Student: The target is the molybdopterin synthase catalytic subunit from Pseudomonadota.

Target sequence: MPGKIHVSVTTKPIDITAAHDFVADPAHGAFNSFIGAVRRTNLGKDVVGVSYDVFEPLAEKVLLKLCEKVRDSYGGKINIYLAHYKGRLDVGGISVAIAVSTPHRAESFEACRTLIEELKHSAPIWKQEHYADGDSEWVQGHALCQHGQGDDHKSHIHA

Starting nanobody: QVQLVESGGGSVQAGGSLRLSCAASGSISSFLYMGWYRQAPGKQRELVAAILDDGETFYADFVKGRFTISRDNAKNTVYLQMNSLKPEDTAVYYCKAYLTLSRDKGIFGDYWGQGTQVTVSS

Here is the predicted structure of the unmutated complex.
């Protein structure tokens, strides 16, 4: 039987305990998670908050399909919980939680890393930094700046 | 690698129509979704429409039934039919594809086209 998947975009604080409880499975001896939180600094500036804008209907469906593809690549032997926040967060606020469980530890590290990296590329999620001295532009929070994108390359270059 | 080629942009009077095309080429195993985003000068890039691998479609609220996204599965091509165009629709339109690259791995790719200009004059 294929493992369980939960995906949500939420305006409420992300419940890390619920994520770990969801993926628990007697057949799975390894857990791994990634928790993304708002940092106090970005690009050398003092951050007071971050806002996330998410097109929830598409984002939830895309993230579910991502999780299903990852689950298939492990023969269904993985439970996955993925939640992303929509709205404003203060420093330390949790923007994303990913939890996985797998029979053995190598798969749990691999899958958790894959999910966070691909979340960055897949879903229509935008962020705006709130600096002490003013707000940044809205940027796609998961766009790559490095290769193969024409006008996107210019808009995504950063240090 | 994978390339996205947009076509169909141009200039049109308000109330007119345009049809955008985006063809994906390269080594593609399957896709999760393709879609259209737009960016007007001085504004943020925003979602216009998307179509999933199962055919489900999504539209931004500002579309209000004026645009239709469709897909030719055999050609890995998506279309955006834009009717009743308004000056506010003036922007560069970008195709996006999120897809799988490997037959036997969970390897994914995120690709953007170079954009096609749409200009709607009053």

Tutor: Every structure and effect described here is a computed prediction, not a measurement.

Student: What does Y98F/T100I/G106A/D110G in the binder's CDR3 do?

Tutor: Predicted affinity rises, and this becomes the parent sequence. F98 gives up tyrosine's hydrogen bond to target E118, keeps H121 and S122, and adds L66. I100 stays against target K69, A106 gains V70, and G110 largely lets go of H121. More nonpolar contact along the target's helices may help, but with four replacements and a shifted pose, none can take the credit.

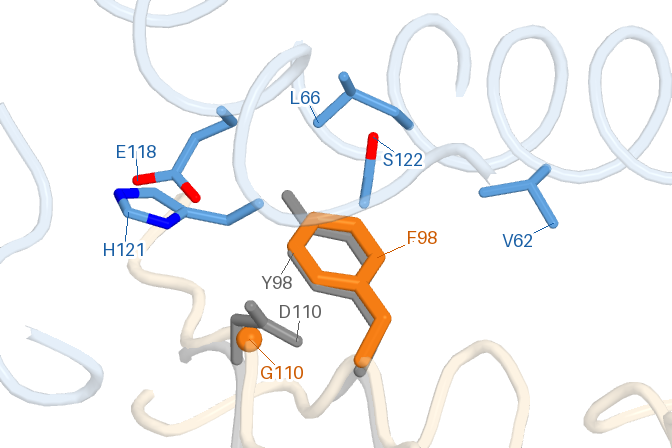
Y98F and D110G, with old side chains gray, new ones orange, and target residues including L66, E118 and H121 blue. In every panel, a dashed line is a polar contact in that particular model; the text goes by what most predictions agree on, which may be fewer bonds.

Student: What about F108Y, also in CDR3?

Tutor: It ranks far worse. F108 lies against target L66, K69, V70 and E118, whereas the tyrosine design cannot be placed reliably. Perhaps this partly nonpolar patch accommodates a hydroxyl poorly.

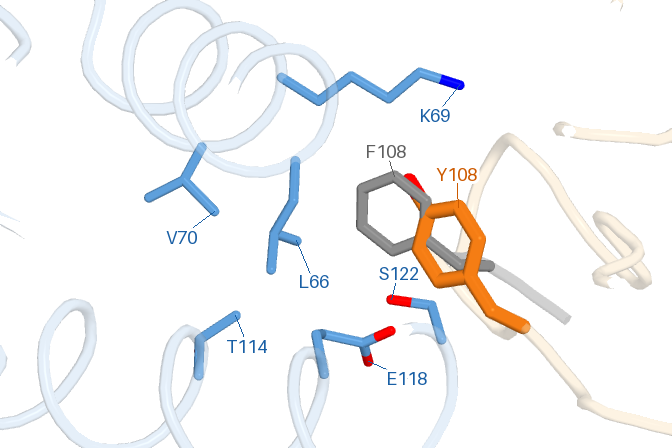
F108Y with target L66, K69, V70 and E118.

Student: And L32I/F98Y/A106D/F108V?

Tutor: Predicted affinity falls sharply. In a shifted pose, binder residue 32 in CDR1 moves from target K69 to K65. Y98 regains the hydrogen bond to target E118 but loses L66, and D106 trades V70 for a salt bridge with K69. V108 keeps only E118 of its four target partners. The new polar bonds may not repay the lost hydrophobic contact.

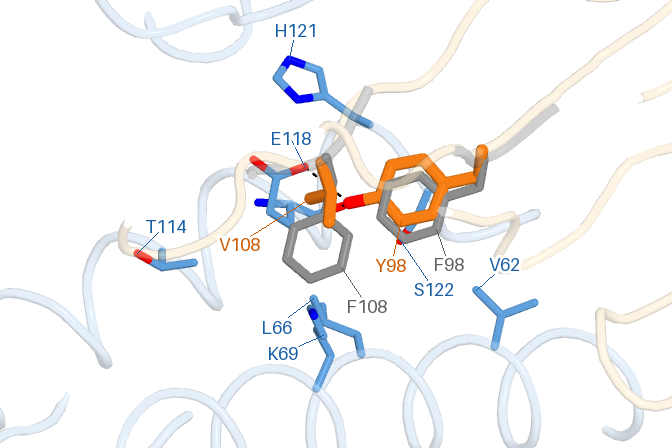
F98Y and F108V with target L66, K69, E118 and H121.

Student: How does F58S in CDR2 fare?

Tutor: It is predicted to be severely damaging, and no dependable binding arrangement emerges. The binder's F58 covers target F55, P57, L58 and K61. Serine is probably too small and polar for that mostly hydrophobic surface.

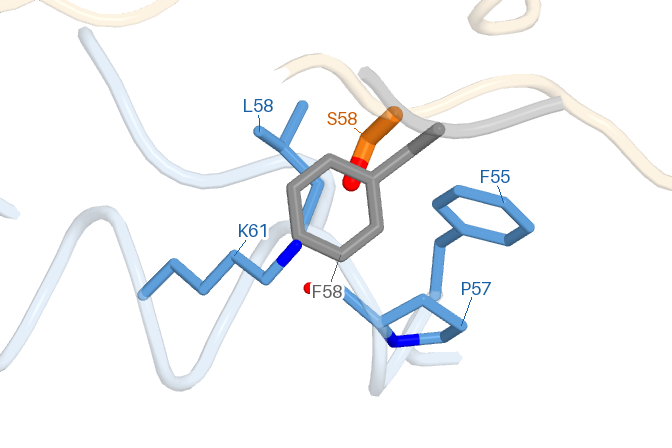
F58S with target F55, P57, L58 and K61.

Student: What happens with L32D/Y59W/F98W/F108M?

Tutor: It ranks worse, and the binder moves. D32 forms a salt bridge with target K69 and touches K65, while W59 in CDR2 only grazes target F55, as tyrosine does. W98 exchanges target L66 for A123, and M108 leaves the phenylalanine's patch for target H121. Binder I100 and L101 take over contact with L66, but may be poor substitutes for the two rings.

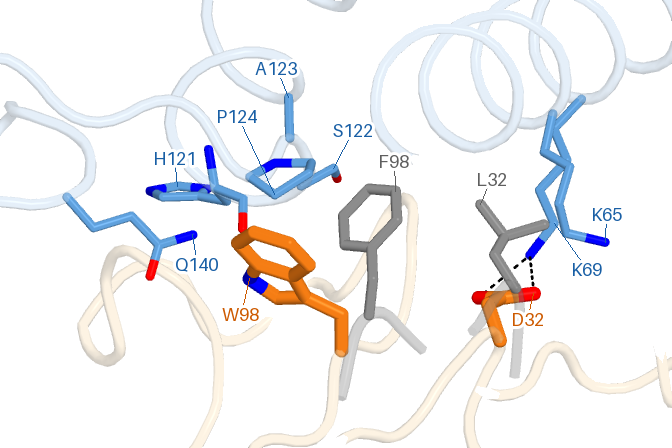
F98W and L32D with target K65, K69, H121 and A123.

Student: And L32F/Y33F/F98L/G109T?

Tutor: This is expected to reduce affinity greatly. As the pose changes, F32 adds target V62 and K65 to K69. However, F33 lacks the hydroxyl that bonds to the target's S122 backbone, and L98 loses L66 and H121, keeping S122. T109, like glycine, hardly meets target E118. Binder K96 also loses its hydrogen bond to the H121 backbone, so a looser hold on that region is a plausible cause.

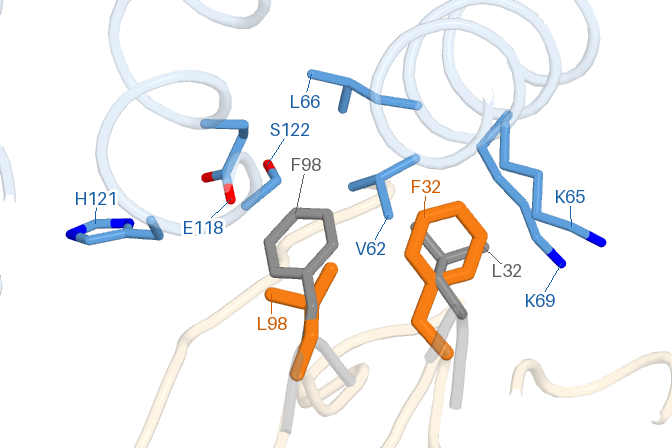
F98L and L32F with target V62, K65, L66, H121 and S122.

Student: What does A50I/I100D/F108Y/G110N do?

Tutor: Predicted affinity falls steeply. I50 in CDR2 keeps alanine's contact with target L58, D100 turns packing against K69 into a salt bridge, and N110 touches H121 more fully. Y108 holds target L66, K69 and E118 but loses V70, and the repositioned framework loses contacts too. F108Y is the natural suspect, being damaging alone, though the others may contribute.

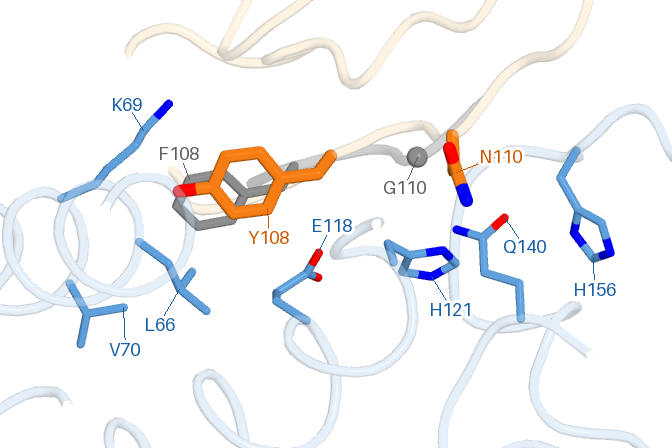
F108Y and G110N with target L66, V70, E118 and H121.

Student: What about S29Y in CDR1?

Tutor: It is predicted to be advantageous and joins the parent sequence. Neither serine nor tyrosine has a lasting target contact here, so the effect appears indirect. The pose adjusts: binder L32 leaves target K69 and gains V62, binder Y33 reaches target L58, and the backbone of binder R103 hydrogen-bonds to K69. The contacts do not explain why the binder moves.

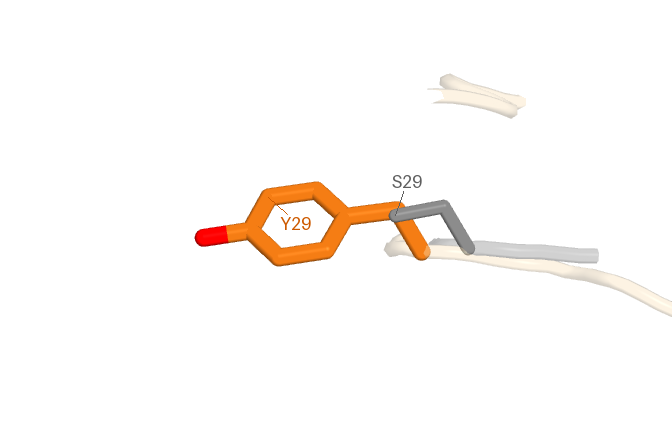
S29Y, with no target residue near enough to draw.

Student: And F58I?

Tutor: It is predicted to be tolerated, ranking about level, and the parent sequence keeps F58. Isoleucine touches the same target residues, F55, P57, L58 and K61. Set beside serine, this suggests the position needs hydrophobic bulk but not necessarily a ring.

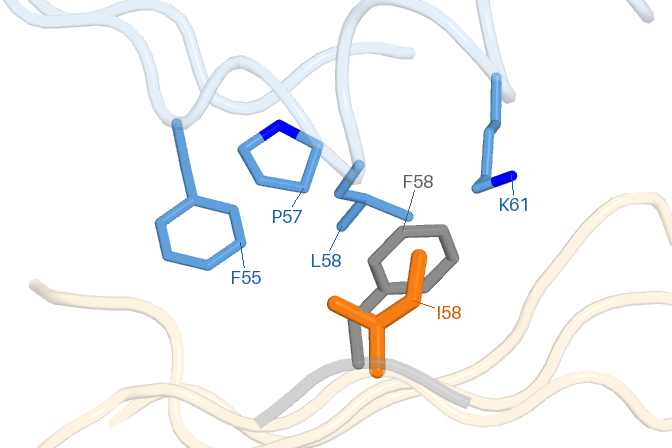
F58I with target F55, P57, L58 and K61.

Student: How does F108Y fare with Y29 present?

Tutor: Again it ranks far worse. Phenylalanine's contacts with target L66, K69, V70 and E118 give way to an uncertain placement, so the apparent objection to the hydroxyl holds in both backgrounds.

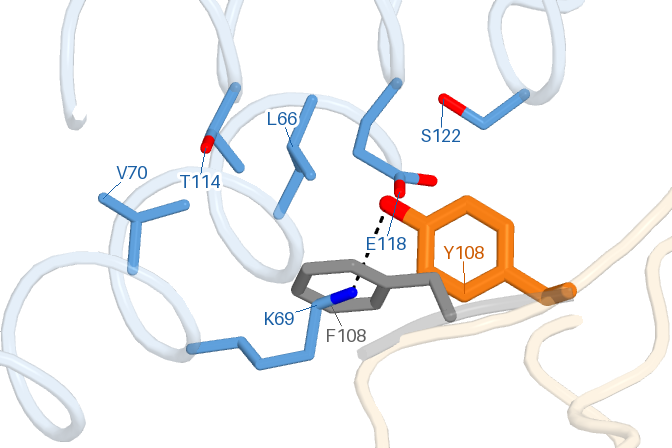
F108Y with target L66, K69, V70 and E118.

Student: What does L32I do alone?

Tutor: It is expected to enhance affinity and enters the parent sequence. Isoleucine rests against target V62 and K65 just as leucine does, while binder F98 gains V62. Branching nearer the backbone may let these side chains fit the helix more snugly. This replacement also appears in an earlier, far worse design, so a group's result need not apply to each member.

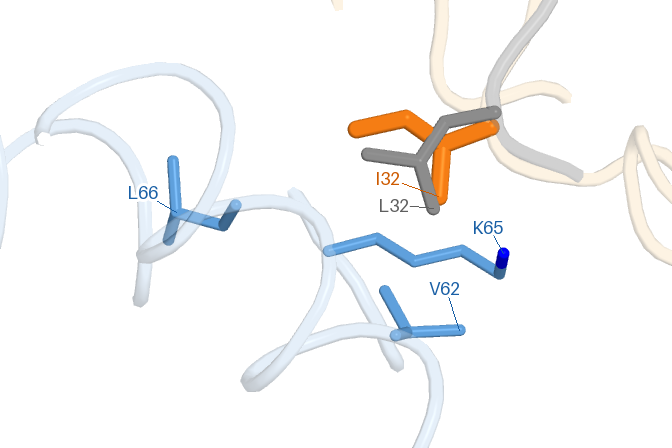
L32I with target V62, K65 and L66.

Student: And A106M in CDR3?

Tutor: Predicted affinity falls. Alanine sits against target V70, whereas methionine reaches K69 and S73 instead. The backbones of binder S102 and R103 lose their hydrogen bonds to K69, suggesting that the longer side chain unseats the loop.

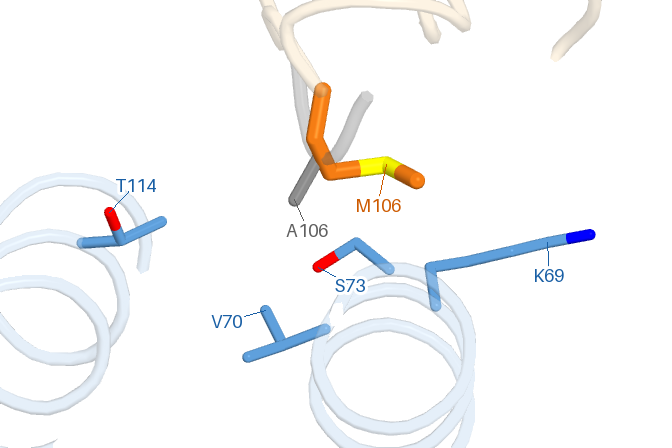
A106M with target K69, V70 and S73.

Student: What about Y33Q in CDR1?

Tutor: It is predicted to be damaging. Tyrosine touches target L58, V62 and A123 and hydrogen-bonds to the S122 backbone, while glutamine retains only V62. Elsewhere, binder Q44 loses its hydrogen bond to target D53. The ring probably fills the space between the target's helix and loop better than a flexible polar chain.

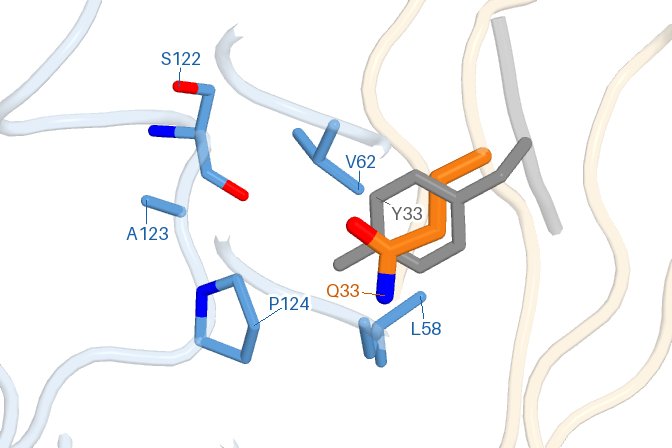
Y33Q with target L58, V62, S122 and A123.

Student: How does the binder fare with D53E/E56Y/F108W/G110A?

Tutor: It ranks far worse, with no trustworthy pose from which to read new contacts. In the parent sequence, CDR2's D53 and E56 form salt bridges with target K65 and K61 respectively, F108 covers the patch around target L66, and G110 just brushes H121. Removing E56's charge or crowding that patch with tryptophan could each hurt, but the effects cannot be separated.

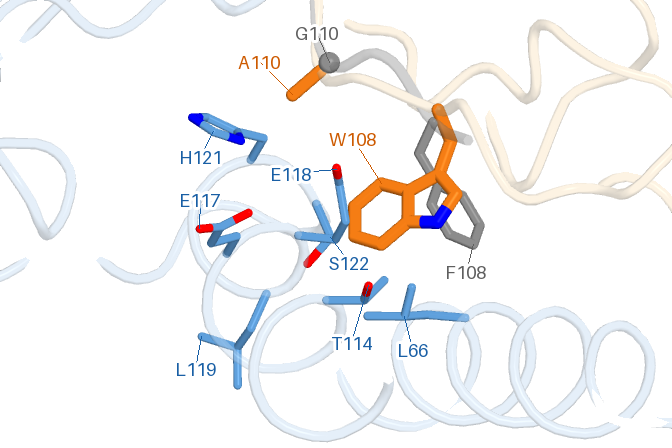
F108W and G110A laid onto the parent sequence's pose, with target L66, E118 and H121.

Student: And Y111G in CDR3?

Tutor: Predicted affinity is essentially unchanged, and the parent sequence stays. Neither residue consistently touches the target. Binder I32, Y37 and F108 gain target L66, W126 and T114 respectively, while binder Y33 loses L58, A123 and its bond to S122. These changes may offset each other, and that bond appears not to be indispensable.

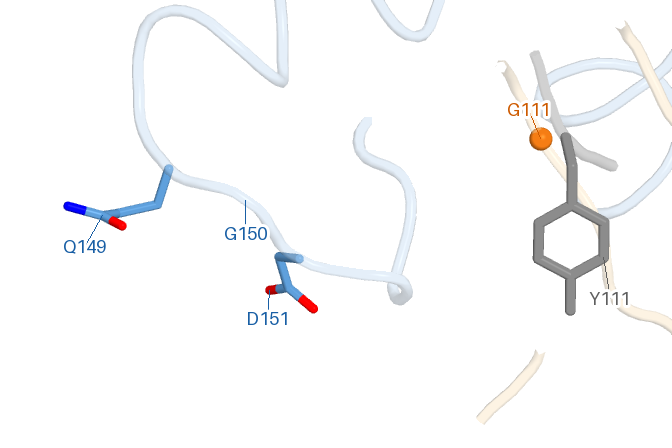
Y111G with target Q149, G150 and D151.

Student: Which design is best overall?

Tutor: The one carrying S29Y/L32I/Y98F/T100I/G106A/D110G. It ranks far better than the start, and its interface is predicted with confidence.

Its sequence: QVQLVESGGGSVQAGGSLRLSCAASGSIYSFIYMGWYRQAPGKQRELVAAILDDGETFYADFVKGRFTISRDNAKNTVYLQMNSLKPEDTAVYYCKAFLILSRDKAIFGGYWGQGTQVTVSS

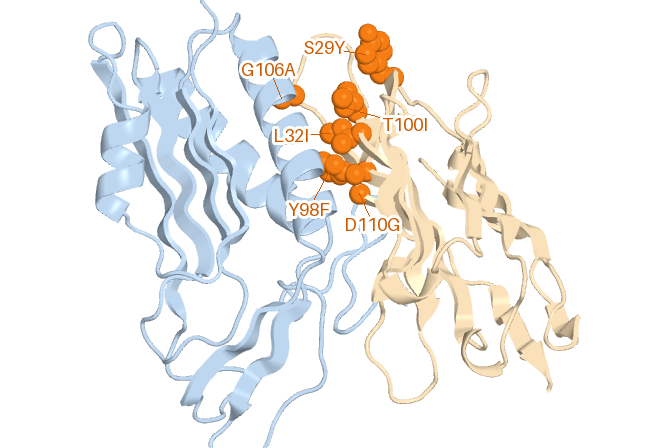
The whole final complex, with the target pale blue, the binder pale orange, and side chains that differ from the start as orange spheres.

Student: What does this target want from a binder?

Tutor: The predictions favor well-fitted hydrophobic side chains along the target's helical face of L58, V62, L66 and V70. On the binder, that means phenylalanine at 108, phenylalanine or isoleucine at 58, isoleucine at 32, tyrosine at 33 and a small alanine at 106. F98, I100 and G110 belong to the favored design but are never tested singly, and Y29 seems to help indirectly.

Around this core, the modelled binder pairs acidic CDR2 residues with target K61 and K65, and offers its CDR3 backbone to target K69. The predictions argue most strongly against tyrosine at binder position 108 and serine at 58, and also against glutamine at 33 and methionine at 106. They give no support to trading hydrophobic contact for a salt bridge to K69: every design that does so ranks worse, although each carries other replacements too.